# Side-chain replacements in a minibinder against the ribonuclease P protein component

How does a small protein grip a surface crowded with positive charge? This site on the ribonuclease P protein component from Alphaproteobacteria mixes flexible lysines and arginines with nonpolar side chains and an exposed strand. Its polar groups are already well served by water, and a binder must repay the cost of displacing that water.

Target sequence: MLEVGKLKRRSEFLRVAATHNKWVTPGLILQAMRRQPESSSNSEELCRSGAIRIGFTVTKKVGNAVIRNRVKRRLRAAATEILSEYGKAEHDYVLIGRKTTLFRPYDDLKNDLKIALQRVKTDRKKASGPKRPQS

Starting minibinder, 89 residues: QTAADYFVELGDIDDAFEAALMMVEFIERRYGLRYSARNRARARQVFLEAYYAVVYDPDDDPDSDGPFDEAEARRAAREGERFALSLPQ

This is the structural model for those sequences.
Amino acid sequence: MLEVGKLKRRSEFLRVAATHNKWVTPGLILQAMRRQPESSSNSEELCRSGAIRIGFTVTKKVGNAVIRNRVKRRLRAAATEILSEYGKAEHDYVLIGRKTTLFRPYDDLKNDLKIALQRVKTDRKKASGPKRPQS
Amino acid sequence: QTAADYFVELGDIDDAFEAALMMVEFIERRYGLRYSARNRARARQVFLEAYYAVVYDPDDDPDSDGPFDEAEARRAAREGERFALSLPQ
């Protein structure tokens, strides 16, 4: 199972969003970016898989702070159960909460995340086979 | 409809990248412009940054737990519009 860290800076969220690499589900949107070794100079990076990092966000128009925190808590709980097994090394992920995140049954949210992690584009050479079209 | 009005309206879209793309398309329609691919991406980036600064509530950011501030969002949208209009076509 992979170690999972957190995105904490706005610039990290923006970098992931700018890839335009996403998968939309009924209960969440997953964005993904393979981390580029900006200053890396050697093959040791390939031998040491980087941790997975994940950030959570939601628009303020979903609701007040209580509602938004509930959405983020539901997404964090799902990620805690799913991401270390289904996430890809050296990737930054962002989960975007939707209004439907609040009301979707928790088991369905977990399944949404599993599907999104399997379907979102990756740059790893082991990521083979066609992805299903996003809708 | 103004850019500020549209920016606030698009805050209902869950994906800020899509909202930023739509803002650039709005600017092109409103002003009869057509950006190069490079300048379209630069304009999009400004709106993406504006959305993350004023519309989004990222986790672990205590400065983001306040209510939606429409006046701040409209100011950010007008600043983004000004930047986009400064770009060569």
């Amino acid at each position: 199972m992979l170690e999972v860290g957190k995105l904490k800076r706005r610039s990290e969220f923006l970098r992931v969003a700018a890839t335009h690499n996403k998968w939309v589900t009924p209960g969440l949107i997953l964005q993904a970016m393979r981390r580029q070794p900006e200053s890396s100079s050697n093959s040791e990076e390939l031998c040491r898989s980087g941790a997975i990092r994940i950030g959570f966000t939601v628009t303020k128009k979903v609701g007040n702070a209580v509602i938004r925190n509930r959405v983020k808590r539901r997404l964090r709980a799902a990620a805690t159960e799913i991401l270390s097994e289904y996430g890809k090394a050296e990737h930054d992920y962002v989960l975007i909460g939707r209004k439907t995140t609040l009301f979707r049954p928790y088991d369905d949210l977990k399944n949404d995340l599993k599907i999104a992690l399997q379907r979102v584009k990756t740059d790893r050479k082991k990521a083979s086979g066609p992805k299903r079209p996003q809708s | 409809q103004t850019a500020a009005d549209y920016f606030v309206e698009l805050g209902d879209i869950d994906d800020a990248f899509e909202a930023a793309l739509m803002m650039v398309e709005f600017i092109e329609r409103r002003y009869g412009l057509r950006y190069s691919a490079r300048n379209r991406a630069r304009a999009r980036q400004v709106f993406l940054e504006a959305y993350y600064a004023v519309v989004y509530d990222p986790d672990d950011d205590p400065d983001s737990d306040g209510p939606f501030d429409e006046a701040e969002a409209r100011r950010a949208a007008r600043e983004g519009e000004r930047f986009a209009l400064s770009l060569p076509q």

Every structure and every effect on binding described here is computed rather than measured. Each variant makes one replacement in the template, the best design so far, and is compared with it. The starting minibinder is the first template.

## D57->W

What happens when tryptophan replaces D57 in the binder's strand?

Prediction: The variant is expected to bind far more weakly. D57 pairs its backbone with target V58 and forms salt bridges with target R68 and K72. Tryptophan leaves the complex without a reliable model, so lost charge and added bulk are both plausible causes.

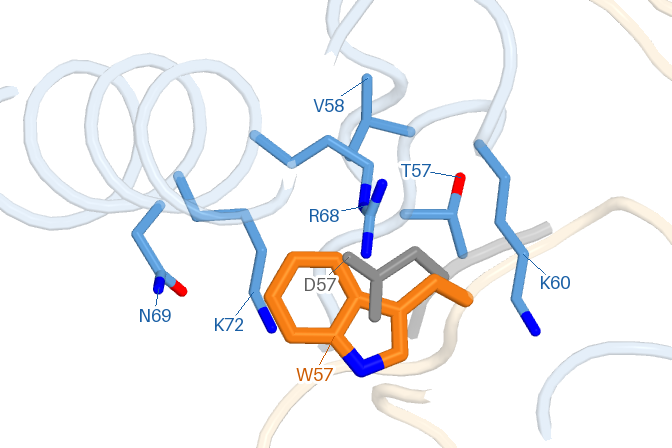
D57->W near target V58, R68 and K72, with the old side chain gray, the new one orange and target residues blue. Dashes in these pictures mark polar contacts in a single prediction; the discussion ignores those that don't recur across predictions.

## F68->H

How does histidine compare with phenylalanine at binder loop position 68?

Prediction: Computed affinity is much lower. F68 rests against target K60, and the variant cannot be placed with confidence. A smaller, more polar ring may be a poorer partner for the hydrocarbon stem of the lysine.

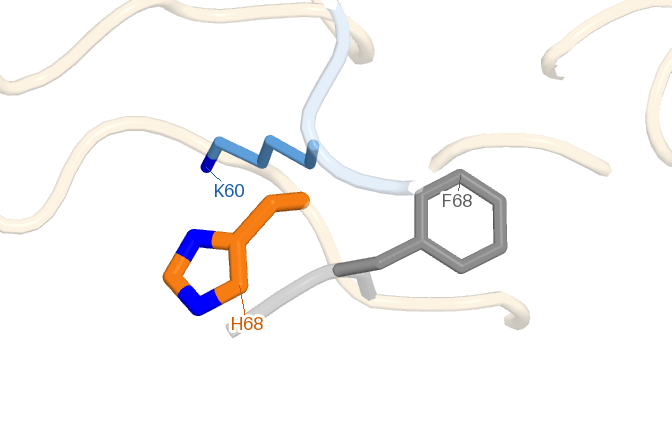
F68->H beside target K60, with the variant laid onto the template's pose.

## E9->L

What follows from exchanging E9, in the binder's first helix, for leucine?

Prediction: Expected affinity is about the same. Either side chain only grazes target K61, which suggests that this charge contributes little. Binder D14 loses contact with target I29 at no evident cost. The template keeps E9.

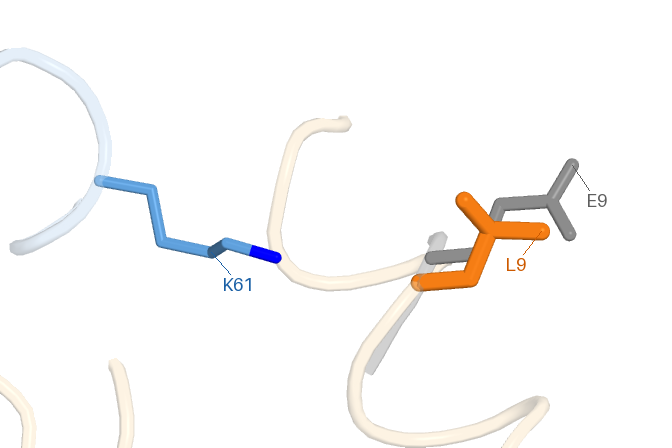
E9->L beside target K61.

## S64->W

What does tryptophan do in place of the binder's loop residue S64?

Prediction: It is expected to reduce affinity. S64 hydrogen-bonds to target K60 through its backbone. A large ring might disturb the loop shape that allows this bond, but the variant's binding geometry is too uncertain to tell.

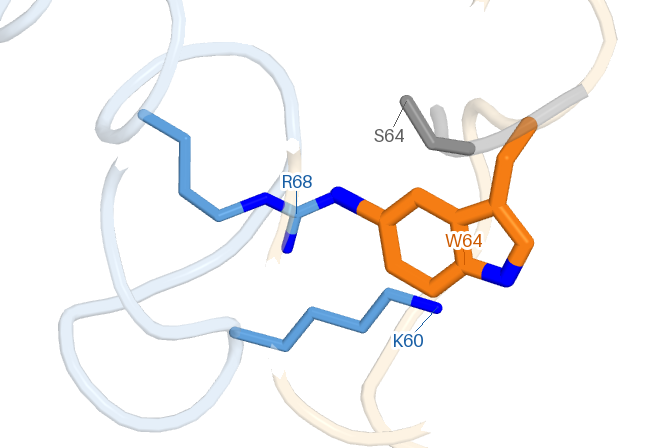
S64->W near target K60 and R68.

## Y52->W

How does the design respond when Y52, in its third helix, becomes tryptophan?

Prediction: Modelled binding is weaker. Y52 nestles against R10, F13, L14 and A17 on a target helix. No dependable arrangement emerges for tryptophan, whose larger ring system may fit this patch less well.

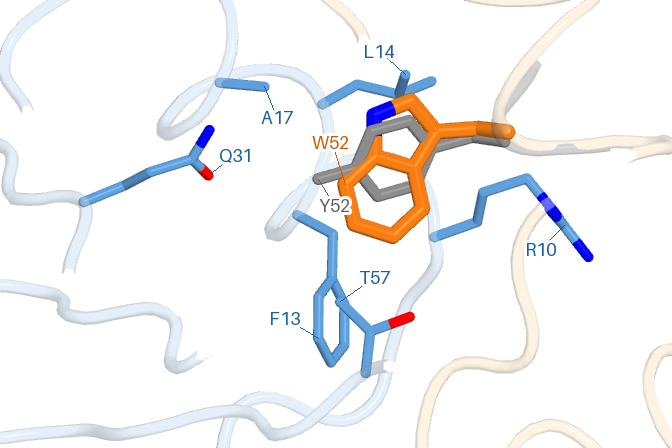
Y52->W among target R10, F13, L14 and A17.

## E18->D

What is the effect of shortening E18, in the binder's second helix, to aspartate?

Prediction: The variant is predicted to bind more tightly and becomes the template. Both acids hydrogen-bond to target H20 and form a salt bridge with target K22. Elsewhere, binder D14 and V55 lose their packing against target I29 and T59, respectively. These contacts do not explain the gain, although a shorter side chain may give up less freedom on binding.

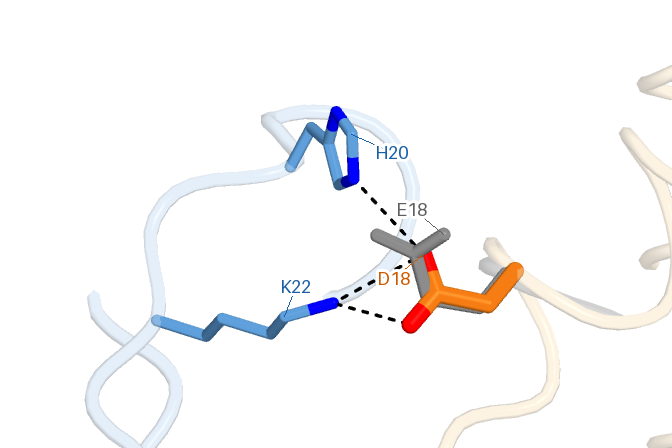
E18->D beside target H20 and K22.

## D57->M

With D18 in the template, how does methionine fare at binder strand position 57?

Prediction: Computed affinity is lower. Methionine still touches target K60 but lacks aspartate's salt bridges to target R68 and K72 and its backbone pairing with target V58. Binder Y56 also loses contact with target T57, while binder P67 gains a backbone hydrogen bond to K60. Together with the tryptophan result, this suggests that the site favors a compact acid.

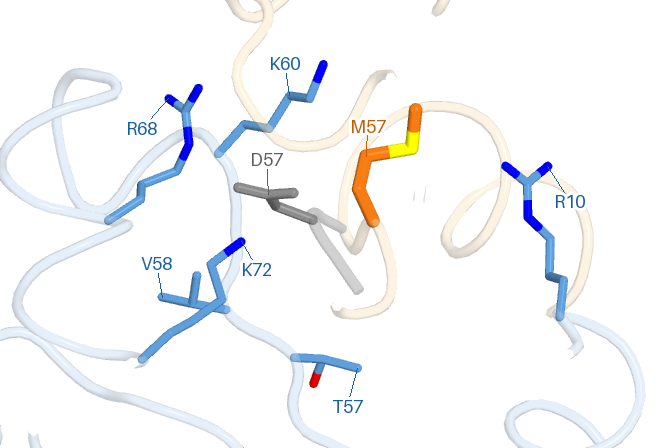
D57->M near target V58, K60, R68 and K72.

## L48->V

What happens if valine takes the place of L48 in the binder's third helix?

Prediction: A large drop in affinity is expected. L48 lies against target L14, A17 and A18, a nonpolar patch. The variant has no trustworthy bound model, but valine's shorter reach and lower helix propensity could both contribute.

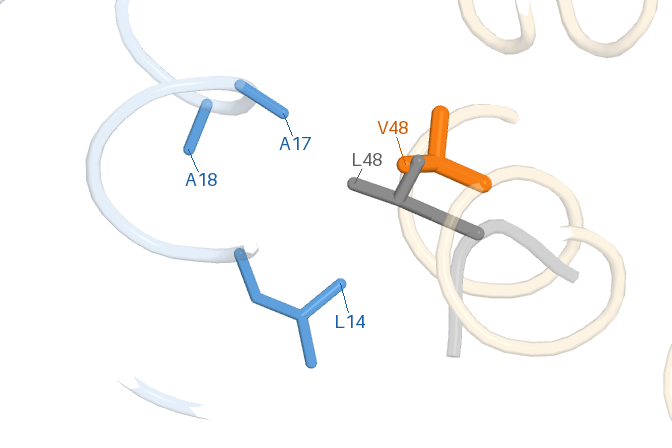
L48->V facing target L14, A17 and A18.

## D12->F

How does phenylalanine compare with D12 in the binder's first helix?

Prediction: This replacement is expected to reduce affinity. Both residues lie against target K61, but only aspartate makes a salt bridge. That charge pair seems to be worth more than the ring's packing and a restored contact between binder D14 and target I29.

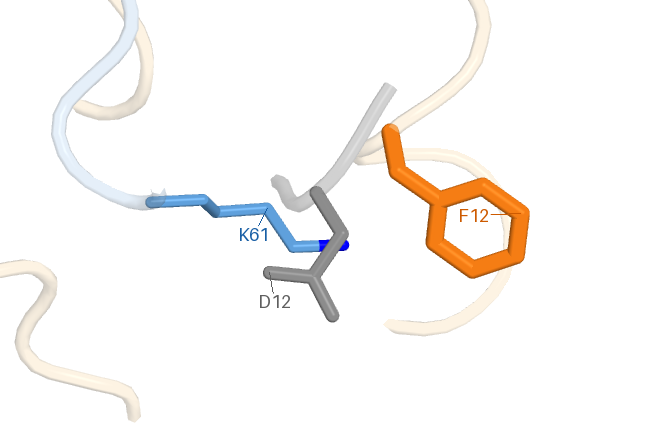
D12->F beside target K61.

## G66->W

What results from putting tryptophan at the binder's loop residue G66?

Prediction: The design is predicted to bind more weakly. The glycine backbone hydrogen-bonds to target K60 and R68. Tryptophan keeps only the K60 bond, and neighboring binder D65 also loses its bond to R68. New contacts from binder P58 and D60 to target R10 do not compensate. Glycine may permit the loop shape that engages R68.

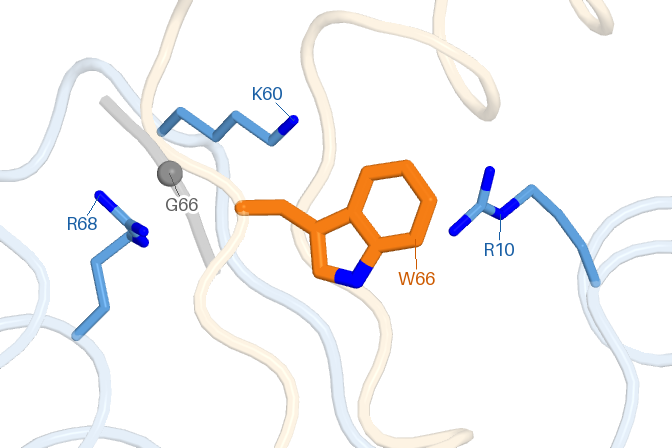
G66->W near target R10, K60 and R68.

## P58->V

What changes when P58 in the binder's strand becomes valine?

Prediction: Computed affinity is much higher, and the replacement joins D18 in the template. Valine retains proline's contact with target F13 and also reaches target T57. Binder D57 now packs against target V58, though it loses a backbone hydrogen bond to target K72, and binder D15 meets target I96. Valine favors extended strands whereas proline constrains them, so the segment may settle better against the target.

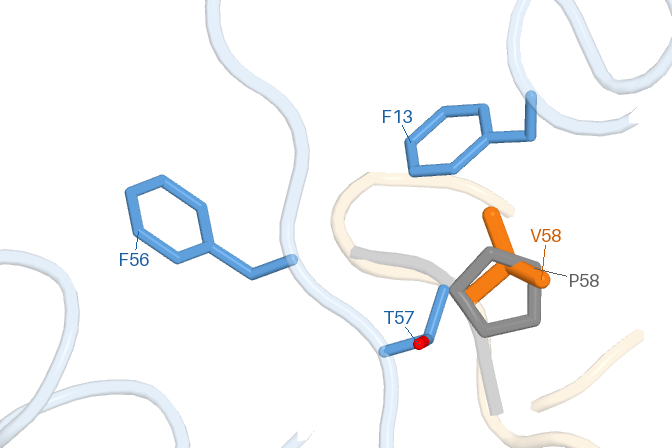
P58->V near target F13, F56 and T57.

## V55->F

How does phenylalanine behave in place of V55 in the binder's third helix?

Prediction: Modelled affinity is essentially unchanged. The backbone pairing with target K60 persists, and the ring adds contact with target K61. Other contacts shift both ways: binder D57 gains a backbone hydrogen bond to target T57, while binder V8 and G11 lose theirs to target K61 and T59. Gains and losses may cancel, and the template keeps V55.

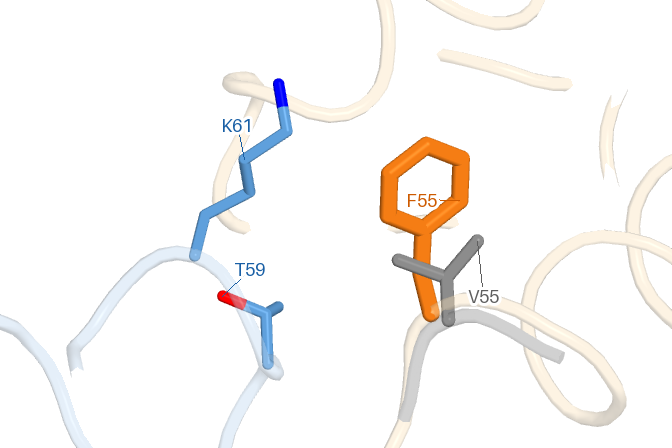
V55->F beside target T59 and K61.

## D61->E

What is the effect of lengthening the binder's loop residue D61 to glutamate?

Prediction: Weaker binding is expected. D61 forms a salt bridge with target R10, whereas glutamate merely rests against that arginine. Binder D15 also loses contact with target I96. Since the charge is the same, its placement probably matters.

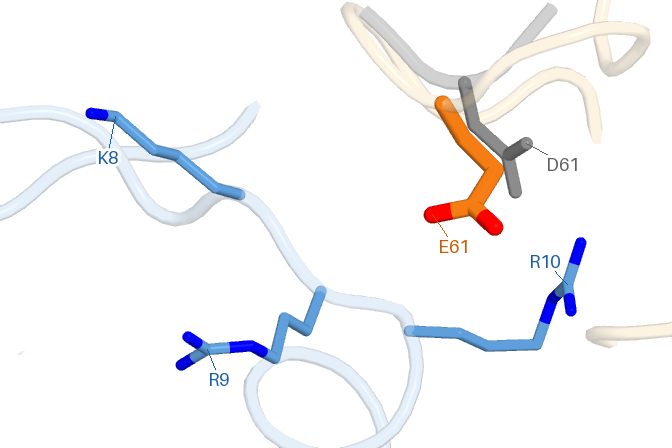
D61->E near target K8, R9 and R10.

## D59->H

What happens when histidine replaces D59, just beyond the binder's strand?

Prediction: Computed affinity falls. Histidine preserves the backbone pairing with target F56 and the packing against target F56 and K72. However, salt bridges to target K72 and R76 give way to packing and a hydrogen bond with R76. A mostly neutral ring appears to be an incomplete substitute for the carboxylate.

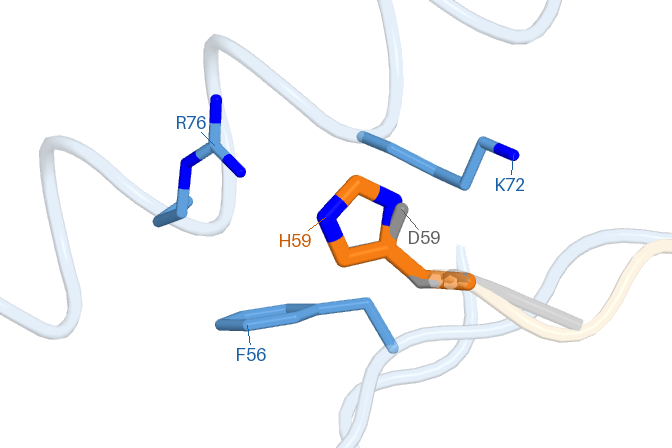
D59->H among target F56, K72 and R76.

## G11->A

What does adding a methyl group do at G11 in the binder's first helix?

Prediction: The variant is expected to bind about as tightly as the template, which keeps G11. Alanine retains the backbone hydrogen bond to target T59 and adds contact with target K61. This may be offset by the loss of backbone hydrogen bonds from binder V8 to target K61 and from binder S64 to target K60.

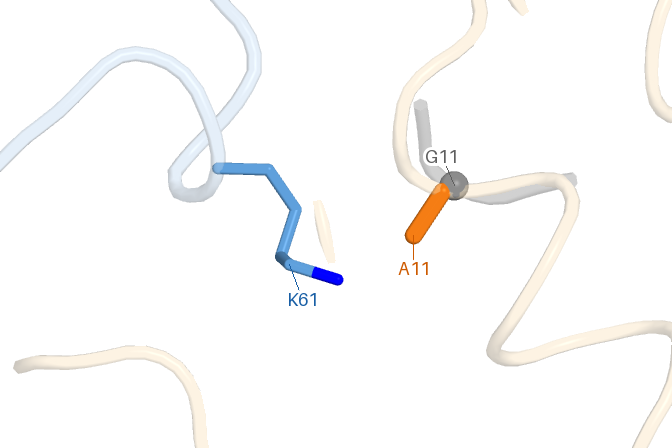
G11->A beside target K61.

## Y56->G

How does the design fare with glycine instead of Y56 in its strand?

Prediction: The replacement is expected to reduce affinity sharply. Tyrosine covers target T57 and T59, while glycine only brushes target V58 and K60. Binder G11, D12 and D15 also lose interactions with target T59, K61 and I96, respectively. Lost packing and a more flexible strand could together loosen the surrounding interface.

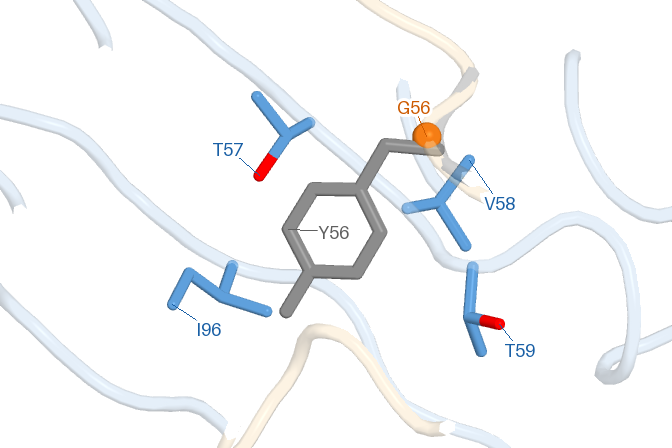
Y56->G near target T57, V58, T59 and I96.

## Y56->M

How does the design fare with methionine at that same strand position?

Prediction: The replacement is expected to enhance affinity and is carried forward. Methionine keeps tyrosine's contacts with target T57 and T59 and adds target V58. Binder D57 gains a backbone hydrogen bond to target T57, while binder D15 loses packing against target K22. Read alongside glycine, this suggests that the position needs a substantial side chain, and that a flexible one fits better than a rigid ring.

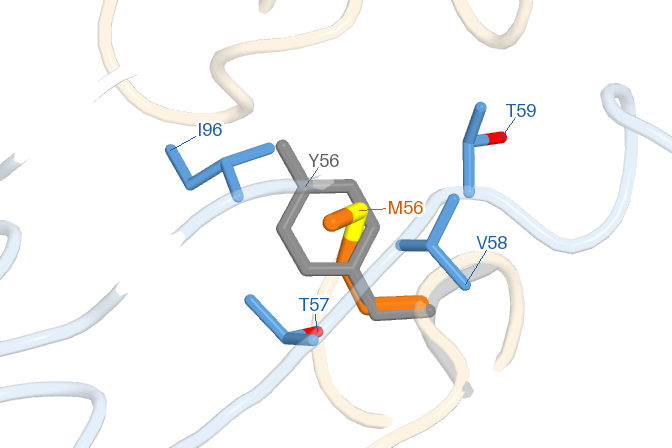
Y56->M near target T57, V58, T59 and I96.

## E18->D + Y56->M + P58->V

The best design of the series carries these three replacements. It is predicted to bind far more tightly than the starting minibinder, and its interface is modelled with confidence.

Final sequence: QTAADYFVELGDIDDAFDAALMMVEFIERRYGLRYSARNRARARQVFLEAYYAVVMDVDDDPDSDGPFDEAEARRAAREGERFALSLPQ

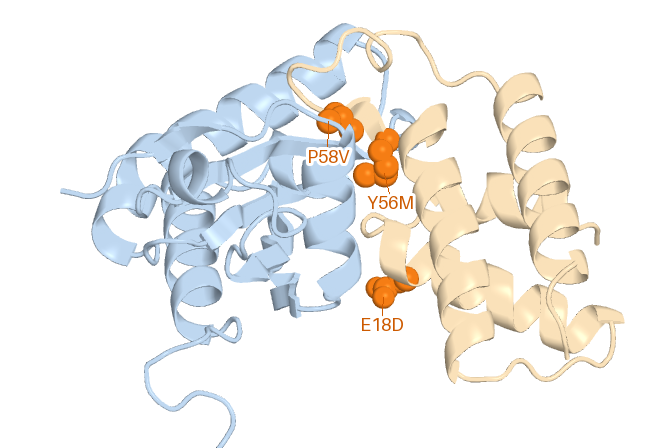
The whole final complex, with the target pale blue, the binder pale orange and the side chains of E18->D + Y56->M + P58->V as orange spheres.

## What this target wants from a binder

The predictions favor a binder segment, positions 55 to 59, whose backbone pairs with target K60, V58 and F56. Among the residues tried, methionine suits binder position 56, over target T57 to T59, and valine suits binder position 58, against target F13.

Around this segment they favor precisely placed acids: binder D57 by target R68 and K72, binder D59 by target K72 and R76, and binder D12, D18 and D61 by target K61, K22 and R10, respectively. Aspartate is preferred to glutamate at both 18 and 61. Binder L48 and Y52 supply packing against the target helix around L14 and A17, while the binder loop does better with small residues at 64 and 66 and phenylalanine at 68.

The replacements tried at binder positions 9, 11 and 55 make little predicted difference. The predictions argue against removing the charge at 12, 57 or 59, putting tryptophan at 52, 64 or 66, making the ring at 68 polar, shortening L48 to valine, or stripping the side chain from position 56.